User: What is the target, and where does the binder sit?

Advisor: It is a Clostridiaceae protein containing a type I restriction-modification DNA specificity domain. An antibody Fv covers a largely helical site with adjoining loops. Structures and effects here are computed, not measured, with each effect inferred by comparing predicted interfaces.

User: These are the starting sequences, with the heavy chain (HC) and light chain (LC) each numbered sequentially.

Target: MFGDQNTNSKNLEKVYLKDISELITKGASPNWQGIEYVDDDTQTLFVTSENVREGYIDLSKKKYLMDAFNEKQKRSILNNGDFLINIVGASIGRAAQFNLDIKANINQAVALVRIKKGLVNDKYMLEYLNSPKALQMYKSMQVSVARANLSLQNINDLEILLPPMELQNQFANFVKQVDKLKFILHLV

Binder: VH: QVQLVQSGAEVKKPGASVKVSCKASGYDFDYSLISWVRQAPGQGLEWMGWILTYKGVASYNQKLQGRVTMTTDTSTSTAYMELRSLRSDDTAVYYCARLVSPFLEEVGYWGQGTLVTVSS VL: DIVMTQSPDSLAVSLGERATINCKSSQSLSQGNQAPLPVTWYQQKPGQPPKLLIYWTSYRASGVPDRFSGSGSGTDFTLTISSLQAEDVAVYYCQSNNVLDNTFGQGTKLEIK

Predicted starting complex, target first:
């Protein structure tokens, strides 16, 4: 945050994620939909919480579903730029961005967040969603420790620090350079 | 409110090491960027380095010849700066500061300074 | 290594007049095409820690009066005090702020003429 005072009217307040999003939803179980897994990569890529990692989608183990799943679950068809957040189990809060040009859908353990265009720098938002601040919010929203989950209402009500785009870009560039430095330091 | 409280003044001999602490309160330490800056008597400011707990990364002034190490302890919200192989020209006031945050949180807070005197 | 060179080394300005302090970097401070350059300005009074005035070239820190402004591009950066007050007597420092190089300028002493 740019301090407590905004003398230049450049400091945006906190907003709810729902207020900057055109879509917040989750996927479904294919078994409940009567849809089979297939060994056909021309069909729908099925993204689950196992694929959603901090900052990236891990496709080392791919699963595909018959395209009929998309007919039953149209709202959760992925677009480029969609943010995915794990909402069930030990991986709650891991967030990644979907940036593939392929047919894809998600299961019930993954929330889809489609943000209105022009409001966020993608790298800023991705770092925010995986930040300790966000993780603390996810933790405070959970209903039960024994059956850890987040509801779509919890995701709707997530508070986002939304500074002006120029400053989001500054933070994104800074973080990219820190990531580069971290990579170099671990190169053997 | 945001506070950075540093450890007390130290007197050291050449060749020794010093470790200055900086305890943070009033904000989320786990995603802080803590800078260390020193100022020799009558001289300007010299950046020593920063540590970002968010990415587990530190960046150091190369002119300190690898003699500096910065660490943090998140359980106590404390940052540390250790300067080894002290020389008389390391006599300075050492500051910790929260100057820039990756998440645009409150900036511009400085510790009170720690005088380190290196004399034979 | 980046060298930050301030000018002048000292400056005397009449109360209520404009004060201008320049800072030149030995290399361009670009961190990307879409972001302001990473120059920070500090004020320091005797016996006190430095105070952050301006970050990212032109953004005022919390509690800094609007008579302070920063600007610049490429290698040339400026701190301006539009109407000098007695309380502005101090030493001023610029600093580069990137991941690898965070060098301070040598300082500019500002006095009332």
């Amino acid at each position: 945050m740019f301090g407590d005072q905004n003398t230049n009217s450049k400091n945006l307040e906190k907003v709810y994620l729902k207020d900057i999003s055109e879509l917040i939803t989750k996927g479904a179980s294919p078994n409940w939909q009567g849809i089979e897994y297939v060994d056909d990569d021309t069909q729908t890529l099925f993204v689950t919480s196992e694929n959603v990692r901090e900052g990236y989608i891990d496709l080392s183990k791919k699963k595909y579903l018959m395209d009929a799943f998309n007919e039953k679950q149209k709202r959760s068809i992925l677009n480029n730029g969609d943010f995915l957040i794990n909402i069930v189990g030990a991986s709650i809060g891991r967030a990644a961005q979907f940036n593939l040009d392929i047919k894809a859908n998600i299961n019930q353990a993954v929330a889809l967040v489609r943000i209105k265009k022009g409001l966020v720098n993608d790298k800023y938002m991705l770092e925010y969603l995986n930040s300790p601040k966000a993780l603390q919010m996810y933790k405070s929203m959970q209903v039960s420790v024994a059956r850890a989950n987040l509801s779509l209402q919890n995701i709707n009500d997530l508070e986002i620090l939304l500074p002006p785009m120029e400053l989001q870009n500054q933070f994104a560039n800074f973080v990219k350079q820190v990531d580069k430095l971290k990579f170099i330091l671990h190169l053997v | 409110q945001v506070q950075l409280v540093q450890s007390g003044a130290e007197v050291k001999k050449p060749g020794a090491s010093v470790k200055v602490s900086c305890k943070a309160s009033g904000y989320d330490f786990d995603y802080s960027l803590i800078s260390w800056v020193r100022q020799a008597p009558g001289q300007g400011l010299e950046w020593m380095g920063w540590i970002l707990t968010y990415k587990g990364v530190a960046s150091y002034n190369q002119k300190l010849q690898g003699r500096v190490t910065m660490t943090t302890d998140t359980s106590t919200s404390t940052a540390y700066m250790e300067l080894r192989s002290l020389r008389s020209d390391d006599t300075a006031v050492y500051y910790c500061a929260r100057l820039v945050s990756p998440f645009l949180e409150e900036v511009g807070y400085w510790g009170q300074g720690t005088l380190v005197t290196v004399s034979s | 290594d980046i060298v930050m060179t301030q000018s002048p080394d000292s400056l005397a300005v009449s109360l209520g007049e404009r004060a201008t302090i320049n800072c030149k970097s030995s290399q361009s401070l670009s961190q990307g095409n879409q972001a302001p350059l990473p120059v920070t300005w500090y004020q320091q009074k005797p016996g006190q820690p430095p105070k952050l005035l301006i970050y990212w070239t032109s953004y005022r820190a919390s509690g800094v009066p609007d008579r302070f402004s920063g600007s610049g591009s490429g290698t040339d950066f400026t701190l301006t005090i539009s109407s000098l007050q007695a309380e502005d007597v101090a030493v001023y420092y610029c600093q580069s702020n990137n991941v690898l190089d965070n060098t301070f300028g040598q300082g500019t002493k500002l006095e009332i003429k």

The first round changes HC Tyr31, which rests on target Pro132, to Asp. Does that leave predicted binding unchanged?

Advisor: No, it goes up, and this becomes the baseline. Asp31 still touches Pro132, so contacts offer little explanation. An acid may suit the neighboring target Lys133.

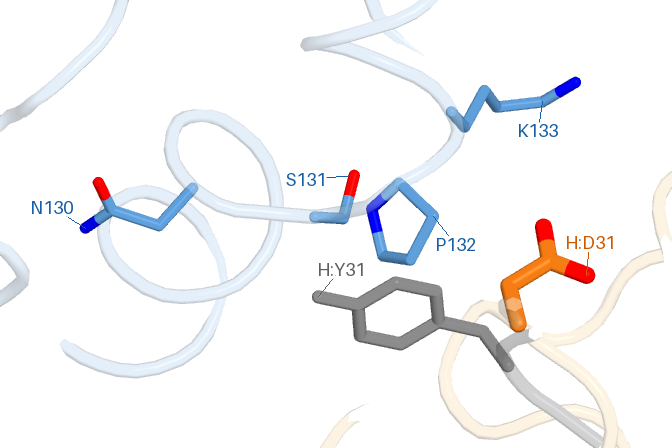
HC Tyr31 to Asp near target Pro132 and Lys133, with the old side chain gray, the new orange and the target blue. Throughout, dashed lines are the polar contacts of just the one model drawn; the description keeps to bonds found in a majority of the models.

User: Next come HC Thr53 to Val and HC Pro102 to Trp. Only the proline has a steady contact, with target Phe171. Stronger or weaker candidate?

Advisor: Stronger, the model suggests, so both carry forward. The pose shifts, and Trp102 spans target Phe171, Phe174, Val175 and Val178, while Val53 makes no steady contact. Covering that hydrophobic patch plausibly helps, but neither change is tested alone.

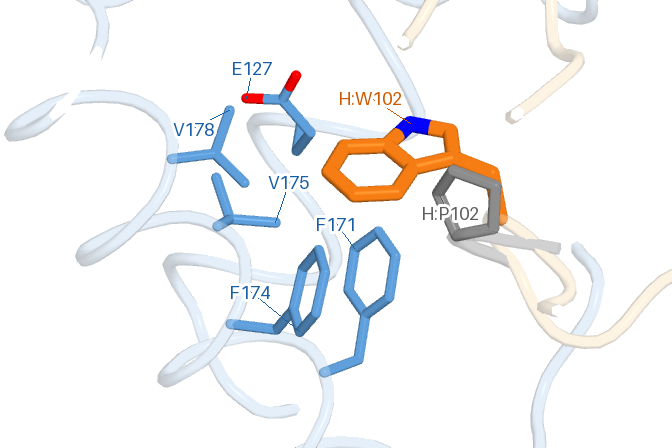
HC Pro102 to Trp with target Phe171, Phe174, Val175 and Val178.

User: LC Val99 lies against target Phe174 and Gln177. Is predicted binding worse or better with Phe there?

Advisor: Worse, so Val stays. Phe99 keeps Phe174 but loses Gln177 as the pose moves. A rigid ring may fit poorly against this helix.

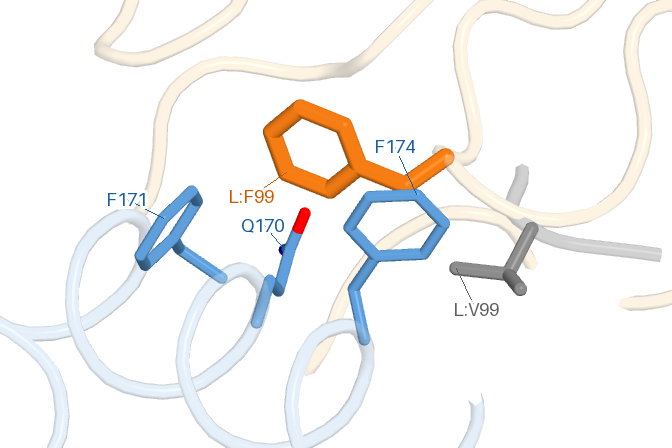
LC Val99 to Phe near target Phe171 and Phe174, with the old binder overlaid on the new pose.

User: Does LC Val99 to Phe leave predicted affinity intact alongside LC Pro38 to Tyr, at a position without steady contact?

Advisor: No, it drops, and neither is kept. Tyr38 hydrogen-bonds to target Glu166 and touches Gln170, but Phe99 again loses Gln177. The added contacts apparently cannot offset the ring.

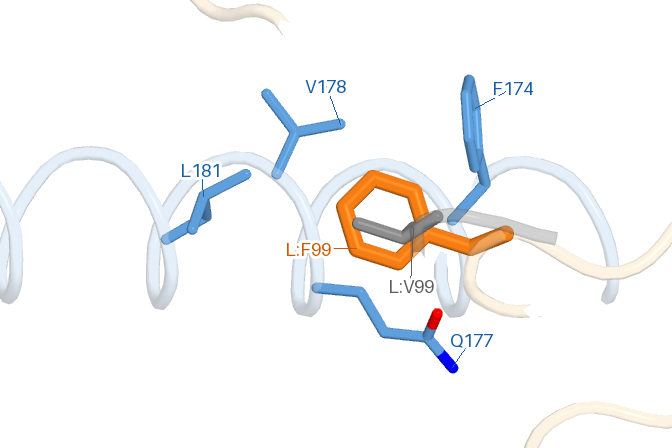
LC Val99 to Phe with target Phe174, Gln177, Val178 and Leu181.

User: HC Asp31 now touches target Pro132 and Lys133, hydrogen-bonding to the latter's backbone. Does HC Asp31 to Tyr leave modelled binding unchanged?

Advisor: No, it goes down, so Asp remains. The pose shifts, but Tyr makes the same contacts. Charge may be the difference, as in the first round.

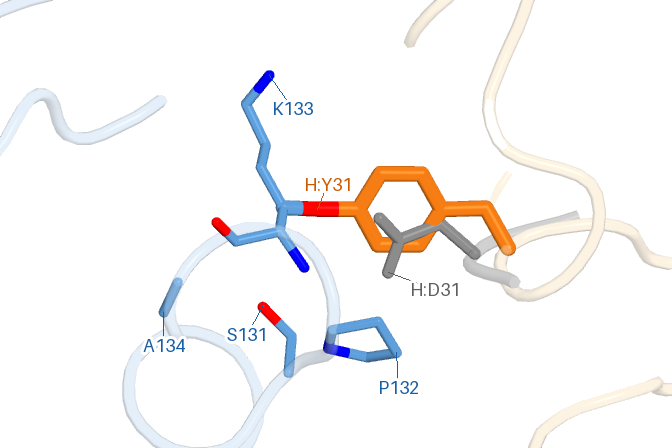
HC Asp31 to Tyr beside target Pro132 and Lys133.

User: HC Arg98 has no steady target contact. Would HC Arg98 to Tyr make a stronger or weaker candidate?

Advisor: Weaker, by prediction, so Arg stays. Tyr makes no steady contact either, yet neighboring contacts rearrange. Position 98 may support CDR-H3 from its base.

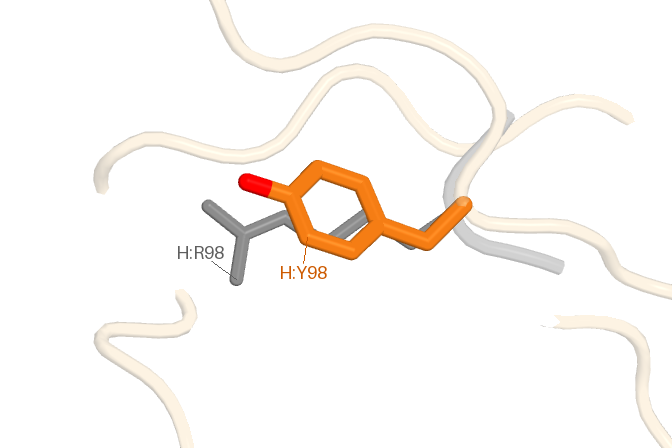
HC Arg98 to Tyr, with no target residue close enough to draw.

User: HC Ala58 grazes target Leu181, and LC Ser62 grazes Ser9. Is predicted binding worse or better with HC Ala58 to Ile and LC Ser62 to His?

Advisor: Neither, and the baseline holds. In a shifted pose, Ile58 has no steady contact and His62 only brushes target Asn6 and Asn8. Both seem peripheral.

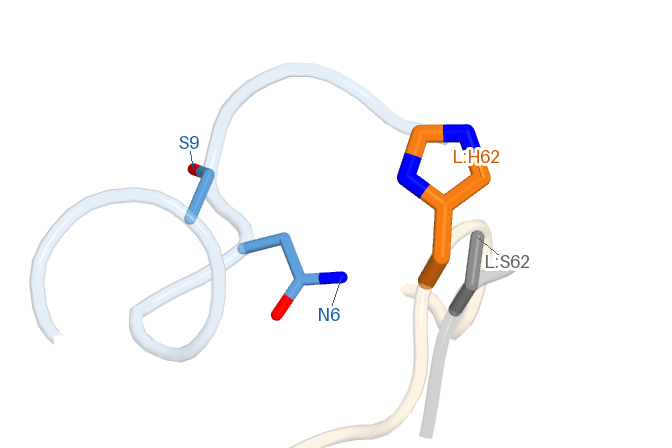
LC Ser62 to His near target Asn6 and Ser9.

User: HC Tyr54 hydrogen-bonds to target Glu127 and touches Pro132, while HC Leu104 meets Leu12, Pro163 and Leu167. Do HC Tyr54 to Pro and HC Leu104 to Tyr leave computed affinity intact?

Advisor: No, it drops sharply, and both are discarded. Pro54 loses the hydrogen bond. Tyr104 trades Leu12 for target Tyr124 and Phe171 and bonds to Leu167's backbone. The lost bond, a constrained loop or crowding could be responsible.

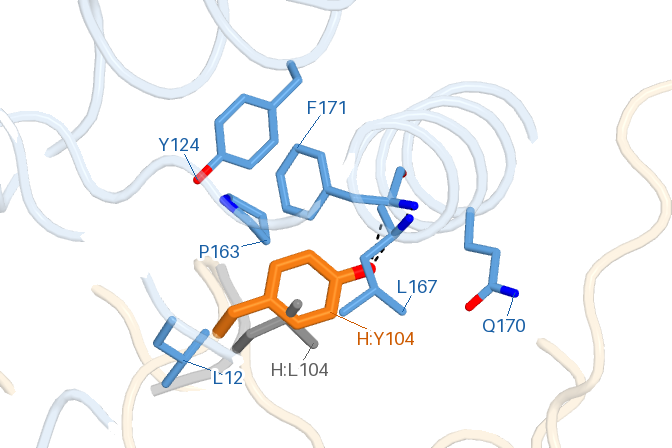
HC Leu104 to Tyr among target Leu12, Tyr124, Pro163, Leu167 and Phe171.

User: In the framework, LC Tyr55 hydrogen-bonds to target Ser9's backbone. Does LC Tyr55 to Asp leave predicted binding unchanged?

Advisor: Yes, about unchanged, so Tyr stays. Asp forms a salt bridge with target Lys10, perhaps just swapping one polar contact for another.

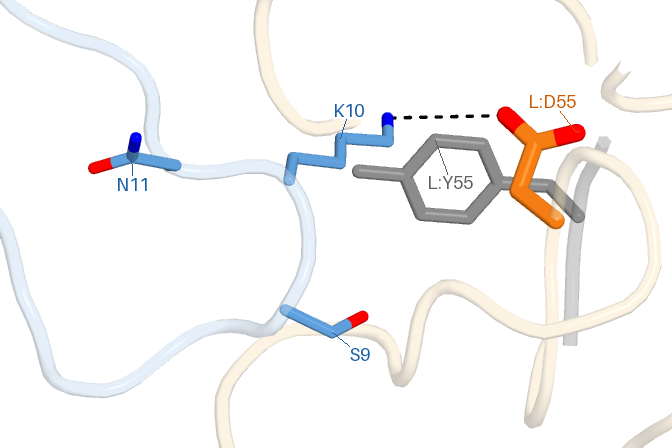
LC Tyr55 to Asp beside target Ser9, Lys10 and Asn11.

User: HC Leu52 skims target Val178. HC Lys55 forms salt bridges with Glu127 and Asp179, plus a backbone hydrogen bond to Lys182. Stronger or weaker with HC Leu52 to Phe and HC Lys55 to Ser?

Advisor: Far weaker in the prediction, so neither is kept. The model cannot place this binder reliably. Ser cannot bridge those acids, a likely cost, though Phe52 may also interfere.

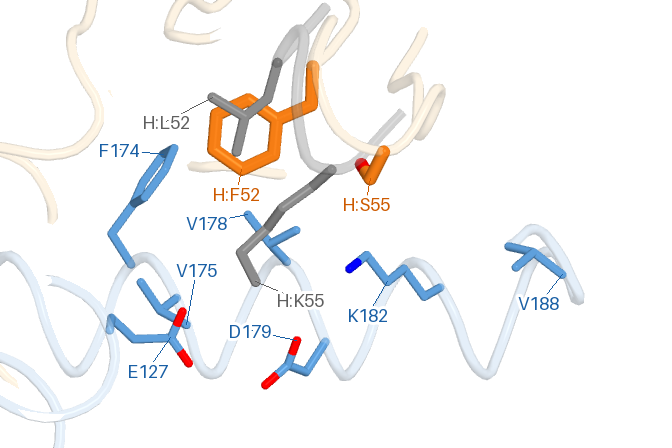
HC Lys55 to Ser and HC Leu52 to Phe near target Glu127, Val178, Asp179 and Lys182.

User: HC Glu106 touches target Lys10, and LC Tyr59 touches Gln5, Asn11 and Leu167. Is modelled binding worse or better with HC Glu106 to Gln and LC Tyr59 to Phe?

Advisor: Neither, so the baseline stands. The pose shifts, Gln106 loses Lys10, and Phe59 exchanges Gln5 for target Pro164. The charge and hydroxyl look dispensable together.

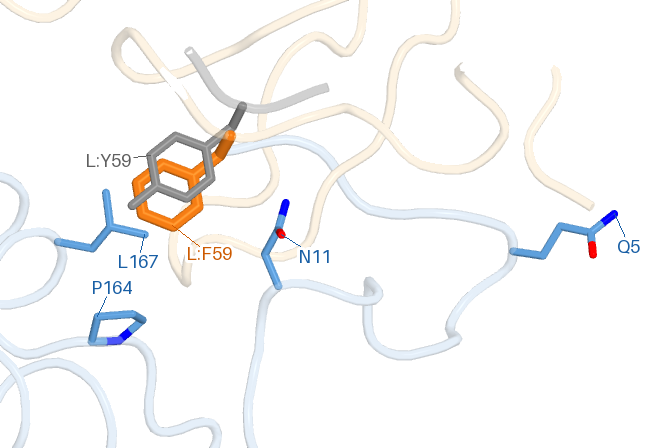
LC Tyr59 to Phe with target Gln5, Asn11, Pro164 and Leu167.

User: HC Asp28 and HC Ser101 lack steady contacts. Do HC Asp28 to Leu and HC Ser101 to Ile leave predicted affinity intact?

Advisor: It actually increases, making this the baseline. Leu28 meets target Pro132, Lys133 and Gln136, and Ile101 meets Phe174, although HC Asp31 loses Lys133 and HC Trp102 loses Val178. Added nonpolar packing probably helps, but the credit cannot be divided.

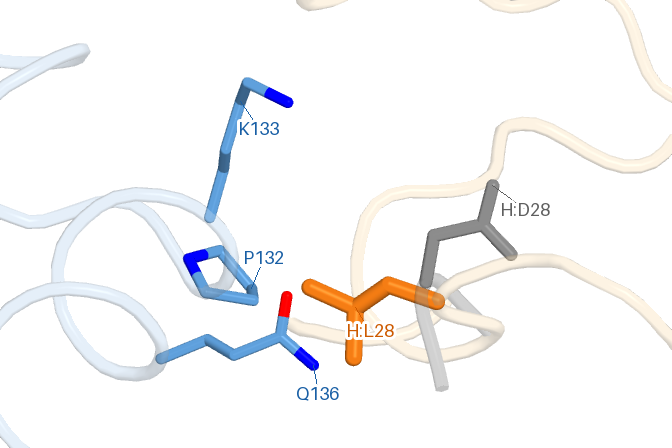
HC Asp28 to Leu against target Pro132, Lys133 and Gln136.

User: HC Trp102 now contacts target Glu127, Ser131, Phe171 and Val175, and LC Val99 contacts Phe174, Gln177 and Leu181. Do HC Trp102 to Phe and LC Val99 to Ile leave computed binding unchanged?

Advisor: Yes, roughly, and neither is adopted. Phe102 only brushes Phe171, while Ile99 swaps Leu181 for Val178. Trp's breadth seems unnecessary here, unless Ile compensates.

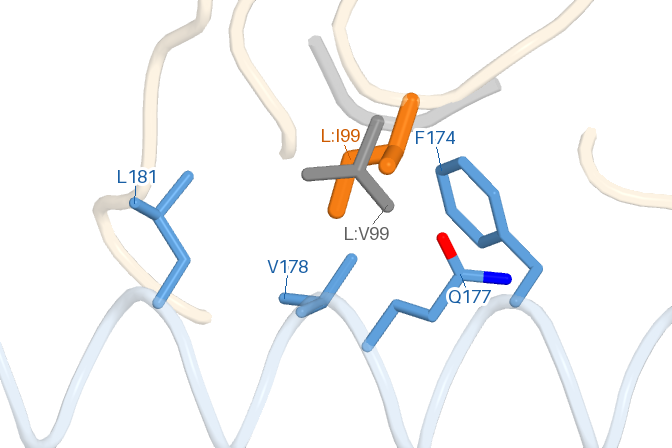
LC Val99 to Ile with target Phe174, Gln177, Val178 and Leu181.

User: What about HC Trp102 to Leu with LC Asn98 to Tyr, where Asn grazes target Phe174? Stronger or weaker?

Advisor: Neither; the prediction is equivalent, so the baseline remains. Leu102 retains only Phe171, and Tyr98 skims target Gln177. A smaller hydrophobic residue again seems adequate at 102.

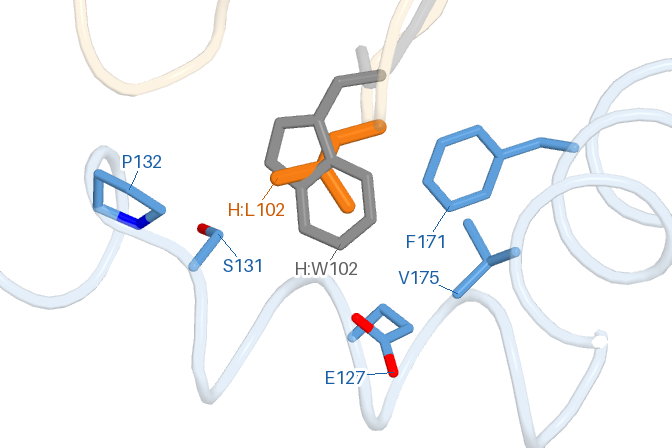
HC Trp102 to Leu near target Glu127, Ser131, Phe171 and Val175.

User: HC Asp30 rests against target Pro132. Is predicted binding worse or better with Ser?

Advisor: About the same, and Asp stays. Ser keeps the contact, which apparently needs no charge.

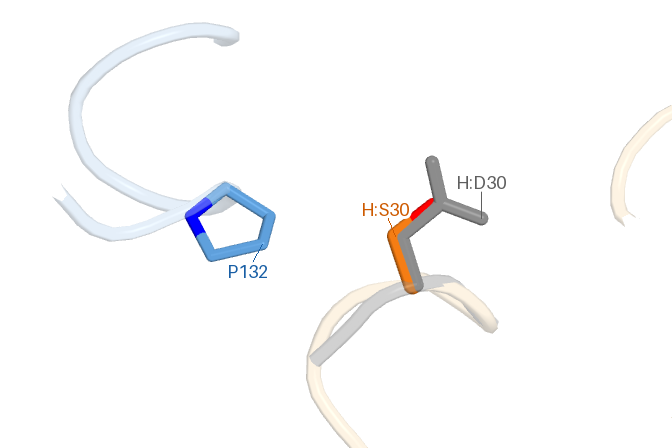
HC Asp30 to Ser beside target Pro132.

User: LC Tyr59 now touches target Asn11 and Leu167 and hydrogen-bonds to Glu166. Does LC Tyr59 to Met leave predicted affinity intact?

Advisor: Yes, essentially, and Tyr is retained. Met holds only Leu167, suggesting, as Phe did, that the hydroxyl contributes little.

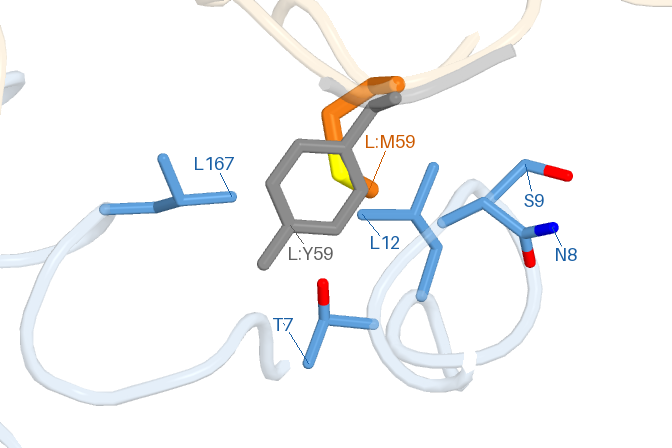
LC Tyr59 to Met near target Leu12 and Leu167, with the old binder overlaid on the new pose.

User: LC Gln34 brushes target Asn173, and LC Val99 still meets Phe174, Gln177 and Leu181. Do LC Gln34 to Val and LC Val99 to Arg leave modelled binding unchanged?

Advisor: Yes, about unchanged, so neither carries forward. Val34 has no steady contact, and Arg99 merely grazes Gln177. Flexible Arg may turn aside where a rigid ring cannot.

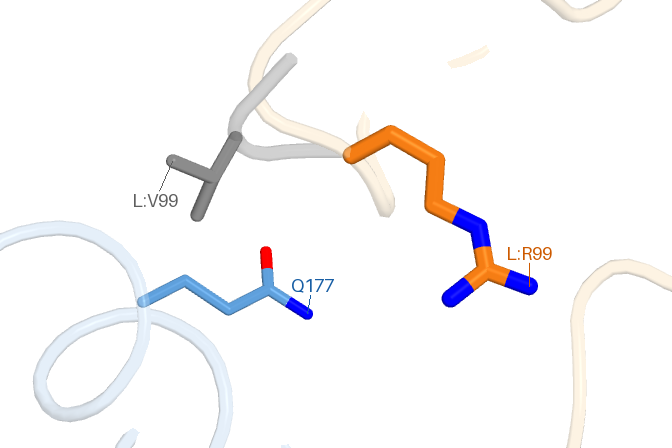
LC Val99 to Arg near target Gln177, with the old binder overlaid on the new pose.

User: Which design is best overall?

Advisor: The round twelve baseline, carrying HC Asp28 to Leu, Tyr31 to Asp, Thr53 to Val, Ser101 to Ile and Pro102 to Trp. It is predicted to bind far better than the start, with moderate confidence in the interface.

Final binder: VH: QVQLVQSGAEVKKPGASVKVSCKASGYLFDDSLISWVRQAPGQGLEWMGWILVYKGVASYNQKLQGRVTMTTDTSTSTAYMELRSLRSDDTAVYYCARLVIWFLEEVGYWGQGTLVTVSS VL: DIVMTQSPDSLAVSLGERATINCKSSQSLSQGNQAPLPVTWYQQKPGQPPKLLIYWTSYRASGVPDRFSGSGSGTDFTLTISSLQAEDVAVYYCQSNNVLDNTFGQGTKLEIK

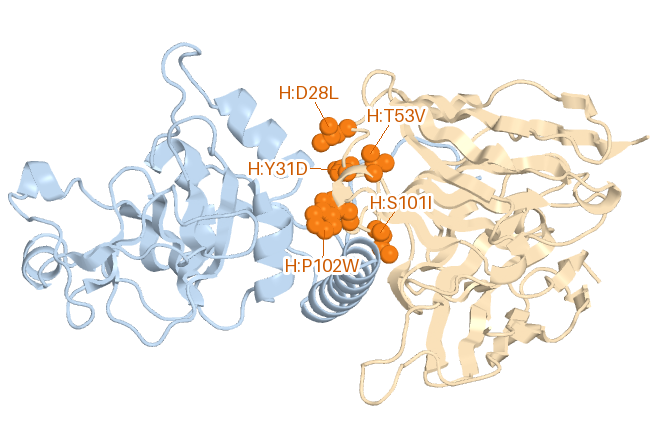
The final complex, with the target pale blue, the binder pale orange and changed side chains as orange spheres.

User: What does this target want from a binder?

Advisor: The predictions favor hydrophobic side chains at HC 101 to 104, covering target Tyr128, Leu167, Phe171 and Phe174, with Trp, Phe or Leu accepted at 102. Around target Pro132, they favor Asp over Tyr at HC 31, and Leu at HC 28 paired with Ile101. They also favor keeping HC Tyr54 and Lys55 facing target Glu127 and Asp179, though that evidence comes from paired changes.

HC 30 and LC 55 and 59 look tolerant, so extra polar bonds there may add little. The predictions argue against Phe at LC 99, Tyr at HC 98, and the HC pairs Pro54 with Tyr104 and Phe52 with Ser55.